# Designing a minibinder for a TraR/DksA family regulator

A tyrosine on a helix was the landmark of this site, an aromatic ring in a patch that also held arginines, a methionine and a valine. The target was a bacterial TraR/DksA family transcriptional regulator, and the binder an 89-residue helical protein. All structures and binding outcomes here were predicted by computation, not measured.

Target sequence: MNTSDKKKISAIIKVQIQALNKEIAELKEFTKPIPLDASIGRVSRMDAINNKAINDAALRDKEKLLKRLERTQDRIDEKDFGRCLKCGKEIPFGRLEYMPHATRCVSCAG

Starting binder: SRAYRDLLRAFRRFERDYERVKDESPEAVERAIRRFLRDLRRLLRKHPENEDIRMQLEATRELIRENPPPSWREIGRELVAKLRAYFGQ

Computed backbone of the complex, before any changes:
Amino acid sequence: MNTSDKKKISAIIKVQIQALNKEIAELKEFTKPIPLDASIGRVSRMDAINNKAINDAALRDKEKLLKRLERTQDRIDEKDFGRCLKCGKEIPFGRLEYMPHATRCVSCAG
Amino acid sequence: SRAYRDLLRAFRRFERDYERVKDESPEAVERAIRRFLRDLRRLLRKHPENEDIRMQLEATRELIRENPPPSWREIGRELVAKLRAYFGQ
Repeated sequence: MNTSDKKKISAIIKVQIQALNKEIAELKEFTKPIPLDASIGRVSRMDAINNKAINDAALRDKEKLLKRLERTQDRIDEKDFGRCLKCGKEIPFGRLEYMPHATRCVSCAG
Repeated sequence: SRAYRDLLRAFRRFERDYERVKDESPEAVERAIRRFLRDLRRLLRKHPENEDIRMQLEATRELIRENPPPSWREIGRELVAKLRAYFGQ
């Protein structure tokens, strides 16, 4: 991948990381510990516990994606960046524009 | 991979539909795009964990939202170009 294309992908990664950090911060407000205040009824507390579990899963998925993007950014200057780890062929630039963290081409990823 | 082959088949069908009708009417292009969206939704139900199917569904929805009707010909042209680039065509 040439230097111009790597610069474009690096810019895309930065934008995605920024958006993802904002989403993670918002989700963390919803996953704070549920207070033990007795003013909340048993049914109300159960609904809060269920909503927290859903948000915790979403938070874990986003944090995992964030780590993948950060790792990709660390690798972008590598000579073989943008090649499929399974088959060695170049990953199409159009795929990397949408999924800069992709390490496999569409054929090998599915 | 079955998901890859299914997605590629849906792309190729849309590509053929678009090429056949691109010079007819915006409504014919709209019908081709909406068929592609239905295909993508069906494929996502079949392969719910597949990142490429999900990405194409979201990208197609975003393209429509950013270029609202009556620009169906422009949406179709851009969608085909983006799909070709995605698959390295």

In the starting model, binder helix 3 placed E51 against target R68, D52 against target R95, and M55 and A59 on the tyrosine, Y98. Binder Y86 and F87 in helix 4 and Y4 in helix 1 gathered around target V106. Each variant was made from the current lead and compared with it. All mutations were in the binder.

## Y to M at position 4, S to A at position 71

Y4 had rested on target V106 and S107, while S71, in a loop, had no steady target contact. Predicted binding was stronger, and this variant became the current lead. M4 touched V106 and A109, and A71 stayed off the interface. Binder S1 gained a hydrogen bond to the A109 backbone and binder Q56 reached Y98, while D52 left V106. This comparison alone could not apportion the gain.

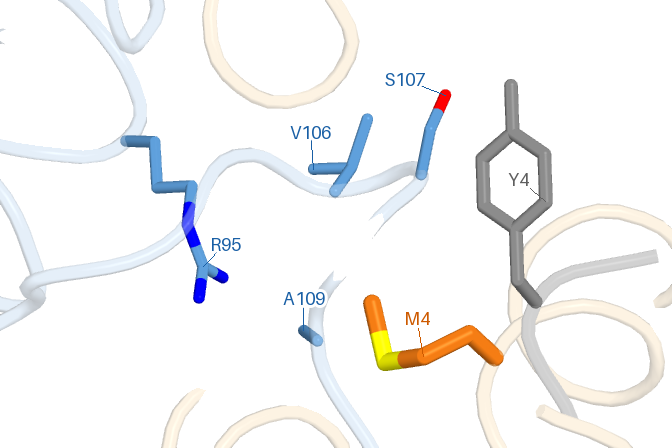
Y to M at position 4 near target V106, S107 and A109, with the old side chain gray, the new one orange and target residues blue. The close-ups each come from a single predicted structure, whose polar contacts are dashed; the text counts only contacts that most of the models share.

## D to R at position 52

D52 had formed a salt bridge with target R95. With arginine there, predicted binding was far weaker, and the binder had no reliable placement. The charge reversal probably turned attraction to R95 into repulsion.

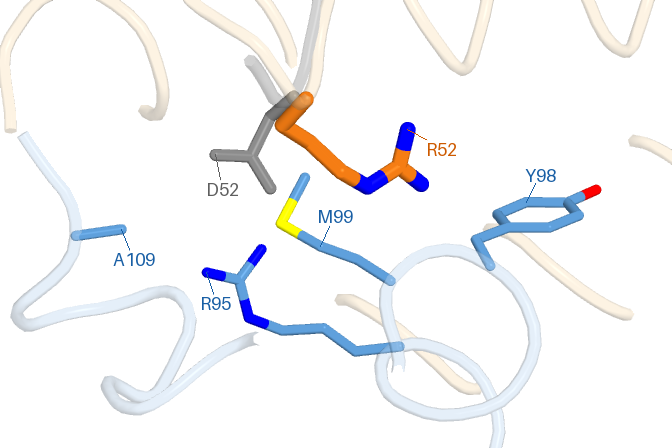
D to R at position 52, laid onto the earlier pose, with target R95, Y98, M99 and A109.

## K to I at position 82, G to S at position 88

K82, in helix 4, had lain against target Y98, and G88, in a loop, had grazed target P92. The variant was predicted to bind more weakly. Both new residues kept those contacts, although binder Q56 lost Y98. The contacts offered no clear explanation.

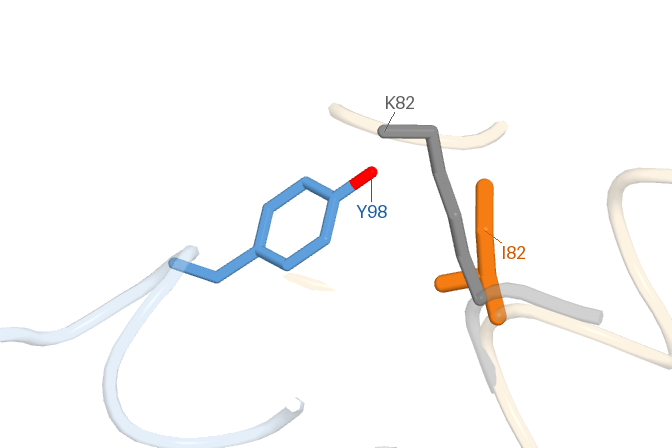
K to I at position 82, beside target Y98.

## E to Q at position 51, D to I at position 52

E51 had made a salt bridge with target R68, a hydrogen bond to H101 and a contact with M99, while D52 had paired with R95. Predicted binding fell sharply, leaving no trustworthy model of the complex. Neither replacement carried a charge, so the loss of both salt bridges was the likely cause.

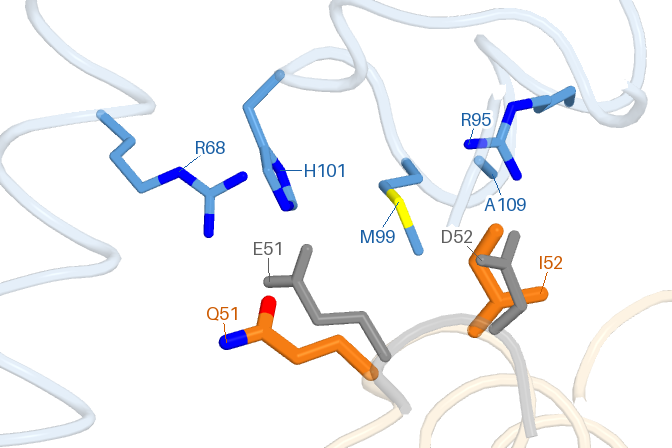
E to Q at position 51 and D to I at position 52, laid onto the earlier pose, with target R68, R95, M99 and H101.

## Y to D at position 86, F to L at position 87

Y86 had hydrogen-bonded to target R95 and sat against R95, Y98 and V106. F87 had also touched V106. The variant ranked far worse and could not be placed with confidence. Removing both rings probably stripped away nonpolar packing, and aspartate may have been costly to bury.

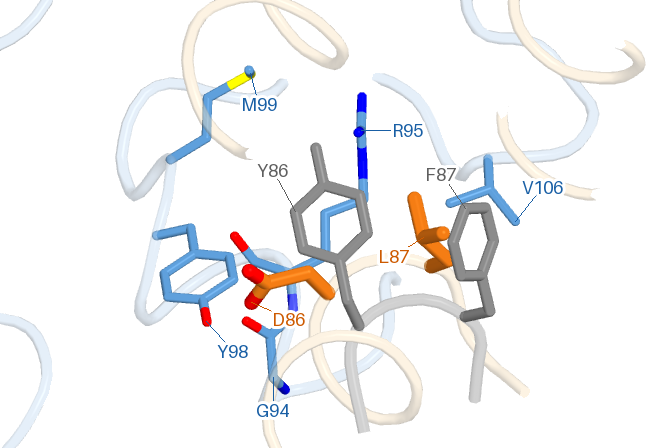
Y to D at position 86 and F to L at position 87, laid onto the earlier pose, with target R95, Y98 and V106.

## M to R at position 55, A to E at position 85

M55 had leaned on target Y98, and A85 had only brushed P92, G94 and R95. Predicted binding was reduced. R55 touched Y98 and M99 and hydrogen-bonded to the Y98 backbone, while E85 met G94 and came close to target E97. Repulsion between the glutamates, or a charge on the nonpolar patch, may have outweighed the new bond.

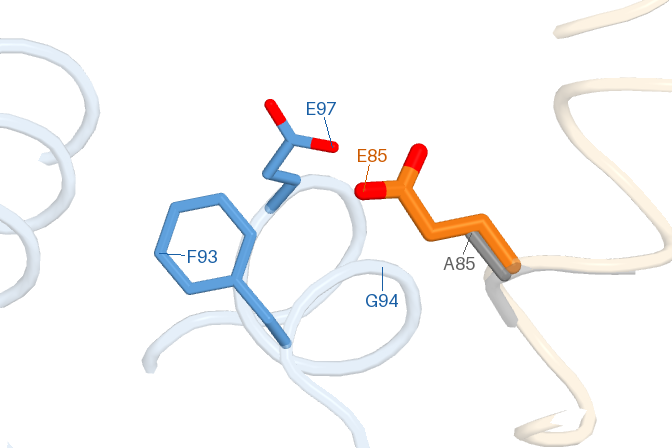
A to E at position 85, near target F93, G94 and E97.

## M to Y at position 4

M4 had contacted target V106 and A109. Restoring tyrosine left predicted binding about unchanged, and the current lead kept methionine. Y4 returned to V106 and S107, binder D52 regained V106 and M55 regained M99, while the S1 hydrogen bond and Q56 contact disappeared. By inference, the earlier gain owed more to A71, though no contact explained it.

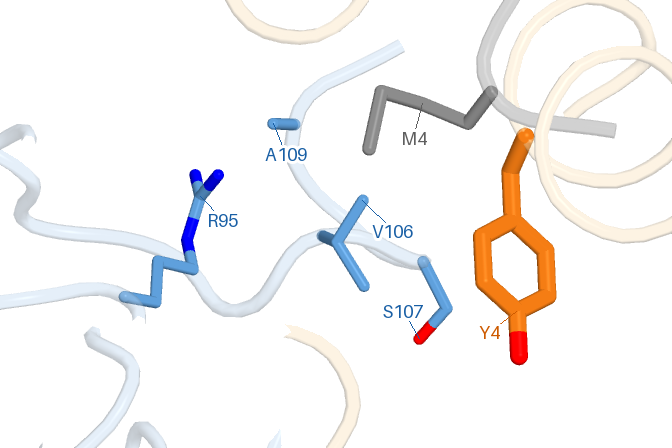
M to Y at position 4, with target V106, S107 and A109.

## M to V at position 55

M55 had lain on target Y98. With valine, the binder was predicted to bind more tightly, and this became the current lead. V55 kept the Y98 contact, while neighbouring Q56 lost its own. No contact was gained, but a compact nonpolar side chain may have fitted the ring with less loss of flexibility.

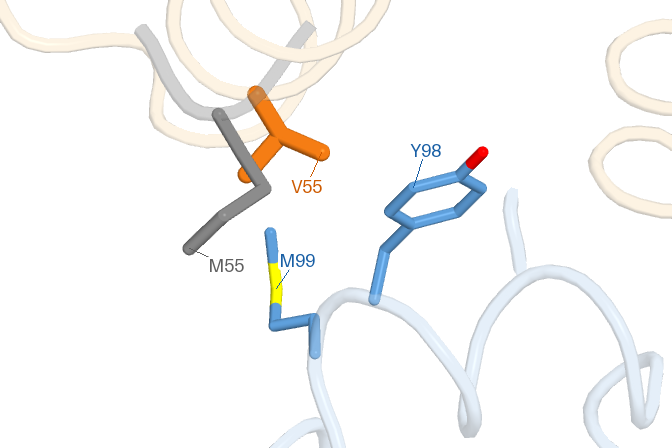
M to V at position 55, with target Y98 and M99.

## M to Y at position 4, alongside V55

M4 still sat on target V106 and A109 in the current lead. The tyrosine variant ranked about the same and was not carried forward. Y4 touched V106 and S107, and D52 reached V106, while the hydrogen bonds from binder S1 to A109 and Y86 to R95 were lost. Either hydrophobic side chain seemed able to cover V106.

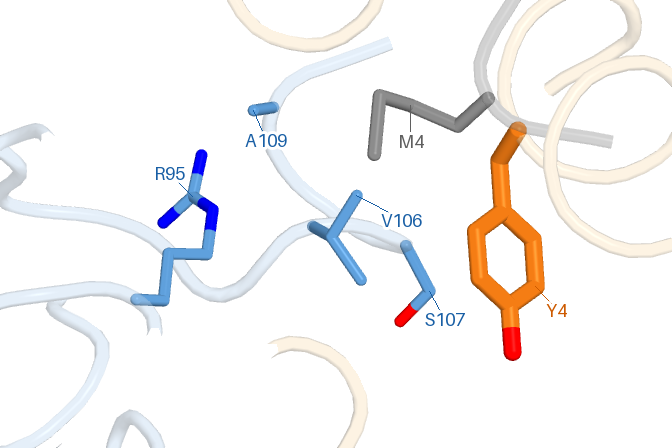
M to Y at position 4, with target R95, V106, S107 and A109.

## E to H at position 51, K to W at position 82

E51 had engaged target R68, M99 and H101, whereas K82 now only skimmed Y98. Predicted binding was much weaker, and no dependable pose emerged. Histidine, mostly neutral, probably could not replace the salt bridge, and the bulky tryptophan may have added to the loss.

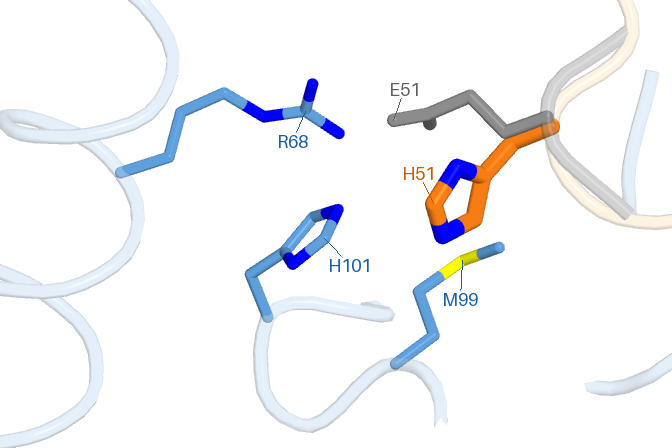
E to H at position 51, laid onto the earlier pose, with target R68, M99 and H101.

## E to Y at position 51, A to K at position 85

E51 had bonded to target R68 and H101 and touched M99, and A85 had sat loosely by P92, G94 and R95. This pair ranked far worse. Y51 lay against M99 and H101 without either polar bond. K85 touched G94 and formed a salt bridge with target E97, which apparently did not make up for losing R68.

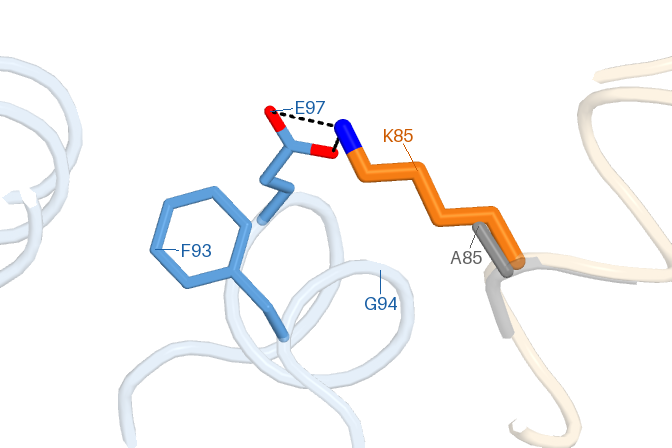
A to K at position 85, near target F93, G94 and E97.

## A to K at position 85, Y to W at position 86

A85 had been at the fringe of target P92, G94 and R95. Y86 had hydrogen-bonded to R95 and rested on R95 and Y98. Predicted binding was greatly reduced. K85 stayed peripheral, with no bridge to E97. W86 touched R95, Y98 and M99 without the hydrogen bond, and binder K82 gained one to Y98. The larger ring may have fitted poorly, but lysine could also have contributed.

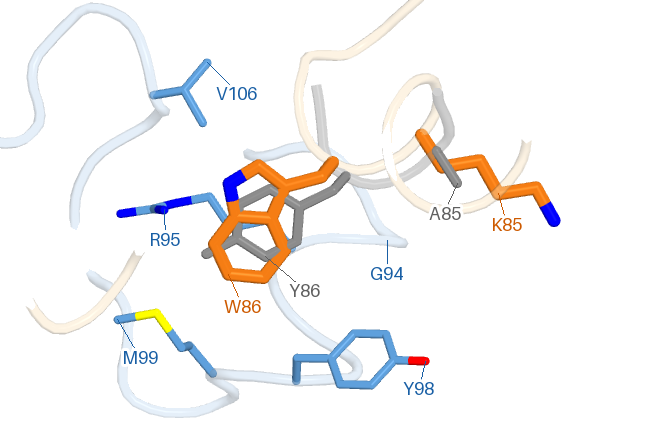
Y to W at position 86 and A to K at position 85, with target G94, R95, Y98 and M99.

## E to H at position 51, V to I at position 55

E51 had reached target R68, M99 and H101, and V55 had sat on Y98. The variant was predicted to bind far more weakly. H51 kept only a faint contact with M99, while I55 covered both Y98 and M99. The missing polar bonds seemed a likelier cause than isoleucine's extra carbon.

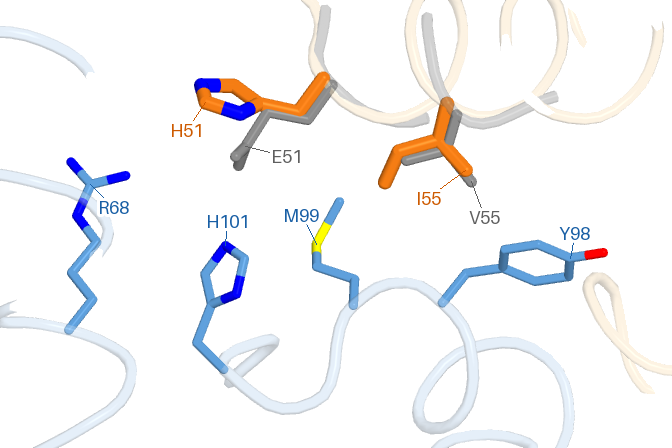
E to H at position 51 and V to I at position 55, with target R68, Y98, M99 and H101.

## E to Y at position 51

E51, with its bonds to target R68 and H101 and its contact with M99, was changed alone. Predicted binding was far weaker. Y51 retained only M99. This isolated the position and suggested that packing could not substitute for the carboxylate's polar bonds.

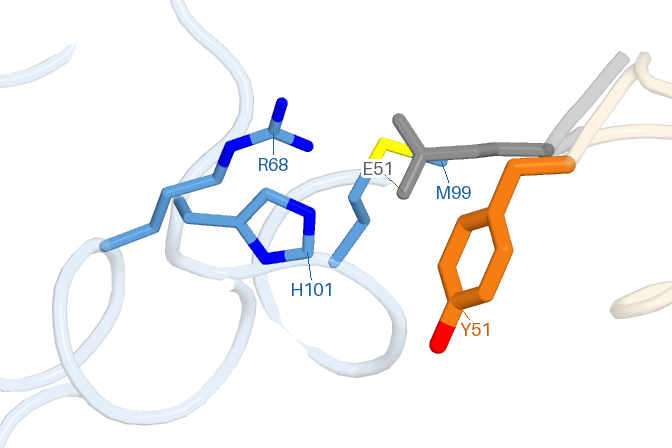
E to Y at position 51, with target R68, M99 and H101.

## P to D at position 26, V to Q at position 55

P26, in helix 2, had made no lasting target contact, and V55 had touched Y98. The variant ranked worse. D26 remained off the interface and Q55 still met Y98. A polar amide may have suited the ring less well, though an effect of D26 on the fold could not be excluded.

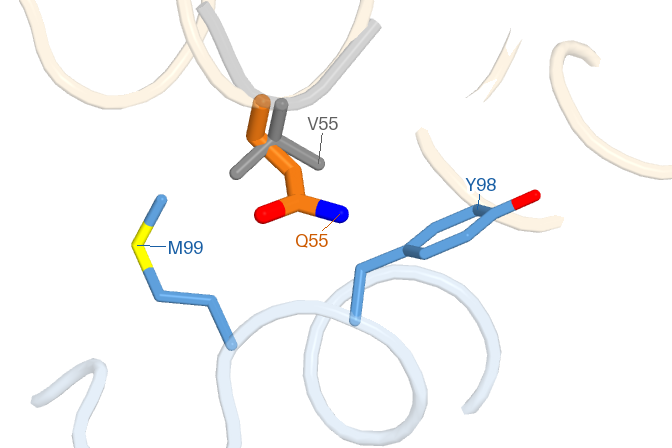
V to Q at position 55, with target Y98 and M99.

## M to Y at position 4, A to M at position 59

M4 had lain on target V106 and A109, and A59, in helix 3, on Y98. Predicted binding was improved, and both mutations entered the current lead. Y4 met V106 and S107, and M59 lay against Y98. Binder K82 gained a hydrogen bond to Y98 and D52 reached V106. S1 and Y86 lost their hydrogen bonds, and Y86 left Y98. Since tyrosine alone had made little difference, M59 probably supplied the gain by covering the ring more fully.

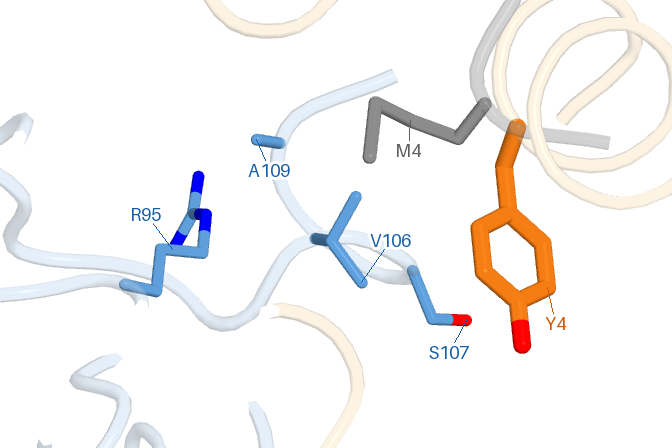
M to Y at position 4, with target R95, V106, S107 and A109.

## A to S at position 3, D to Y at position 52

A3, in helix 1, had just reached target G110, while D52 had paired with R95 and touched V106. Predicted binding dropped steeply, with no credible placement of the binder. Loss of the R95 salt bridge was the likelier cause, consistent with the other replacements of D52.

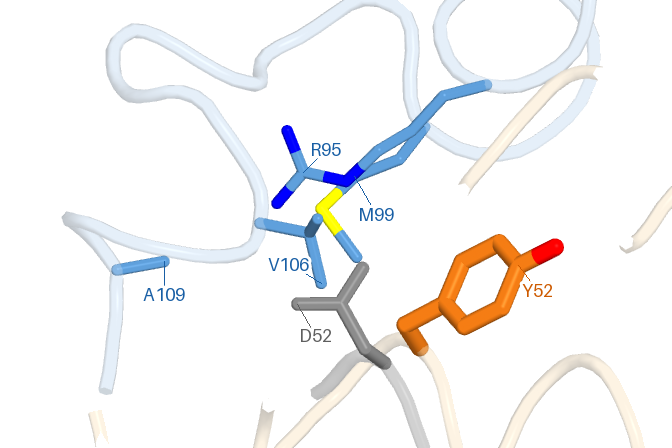
D to Y at position 52, laid onto the earlier pose, with target R95, M99, V106 and A109.

## Y to F at position 86

In the current lead, Y86 rested on target R95 without a hydrogen bond. Predicted binding was essentially unchanged with phenylalanine, and tyrosine was retained. F86 touched R95 and M99, and binder D52 also reached M99. The ring appeared sufficient without its hydroxyl.

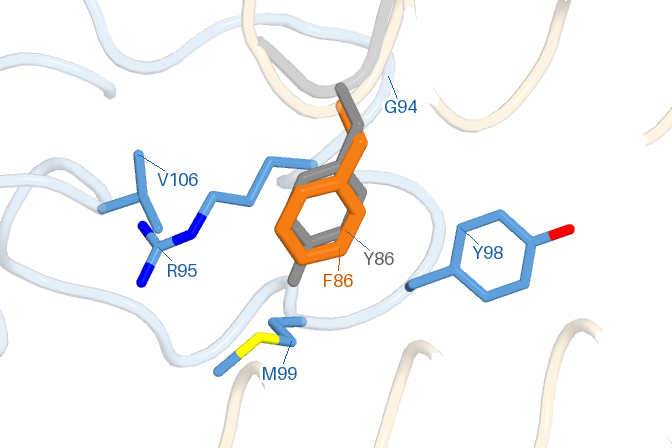
Y to F at position 86, with target R95, Y98 and M99.

## V to F at position 55, K to W at position 82

V55 had sat against target Y98, and K82 had hydrogen-bonded to it. The variant ranked far worse, and its position on the target was uncertain. Two large rings may have crowded Y98 while removing the lysine's bond, but their effects could not be separated.

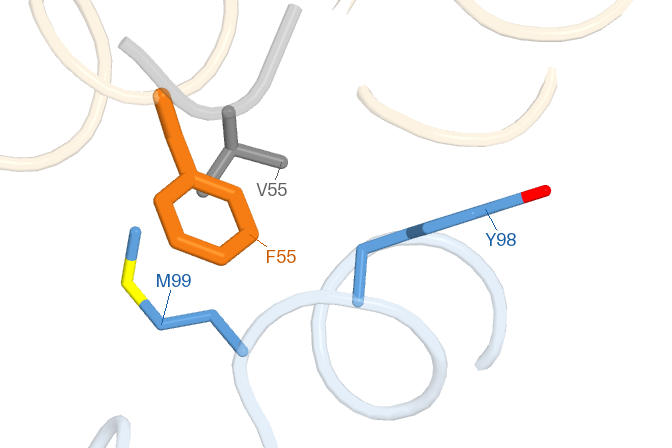
V to F at position 55, laid onto the earlier pose, with target Y98 and M99.

## The resulting design

The best design overall came from the variant that introduced M59. It differed from the start by M to V at position 55, A to M at position 59 and S to A at position 71. Its predicted binding was far stronger than the start's, and its interface was modelled with confidence.

Final binder: SRAYRDLLRAFRRFERDYERVKDESPEAVERAIRRFLRDLRRLLRKHPENEDIRVQLEMTRELIRENPPPAWREIGRELVAKLRAYFGQ

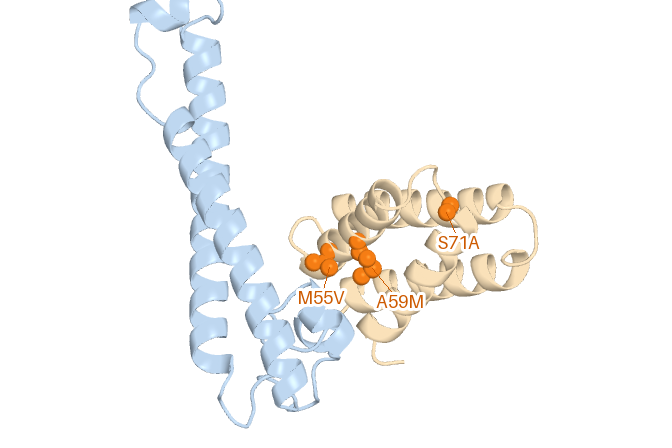
The final complex, with the target pale blue, the binder pale orange and side chains that differ from the start as orange spheres.

## What this target wants from a binder

The predictions favored two acidic anchors on binder helix 3: E51 facing target R68 and H101, and D52 facing target R95. Every variant that replaced either ranked far worse.

Around target Y98, they favored nonpolar side chains, with compact valine at binder position 55 and longer methionine at 59, alongside K82 as a hydrogen-bond partner. Binder position 86 accepted tyrosine or phenylalanine against R95. Target V106 was covered by binder F87 and by either tyrosine or methionine at position 4.

The predictions chiefly argued against removing or reversing the acidic charges. Polar, charged or aromatic residues at 55, isoleucine or tryptophan at 82, charges at 85, and aspartate or tryptophan at 86 also accompanied weaker predicted binding, although each was tested only with a second mutation.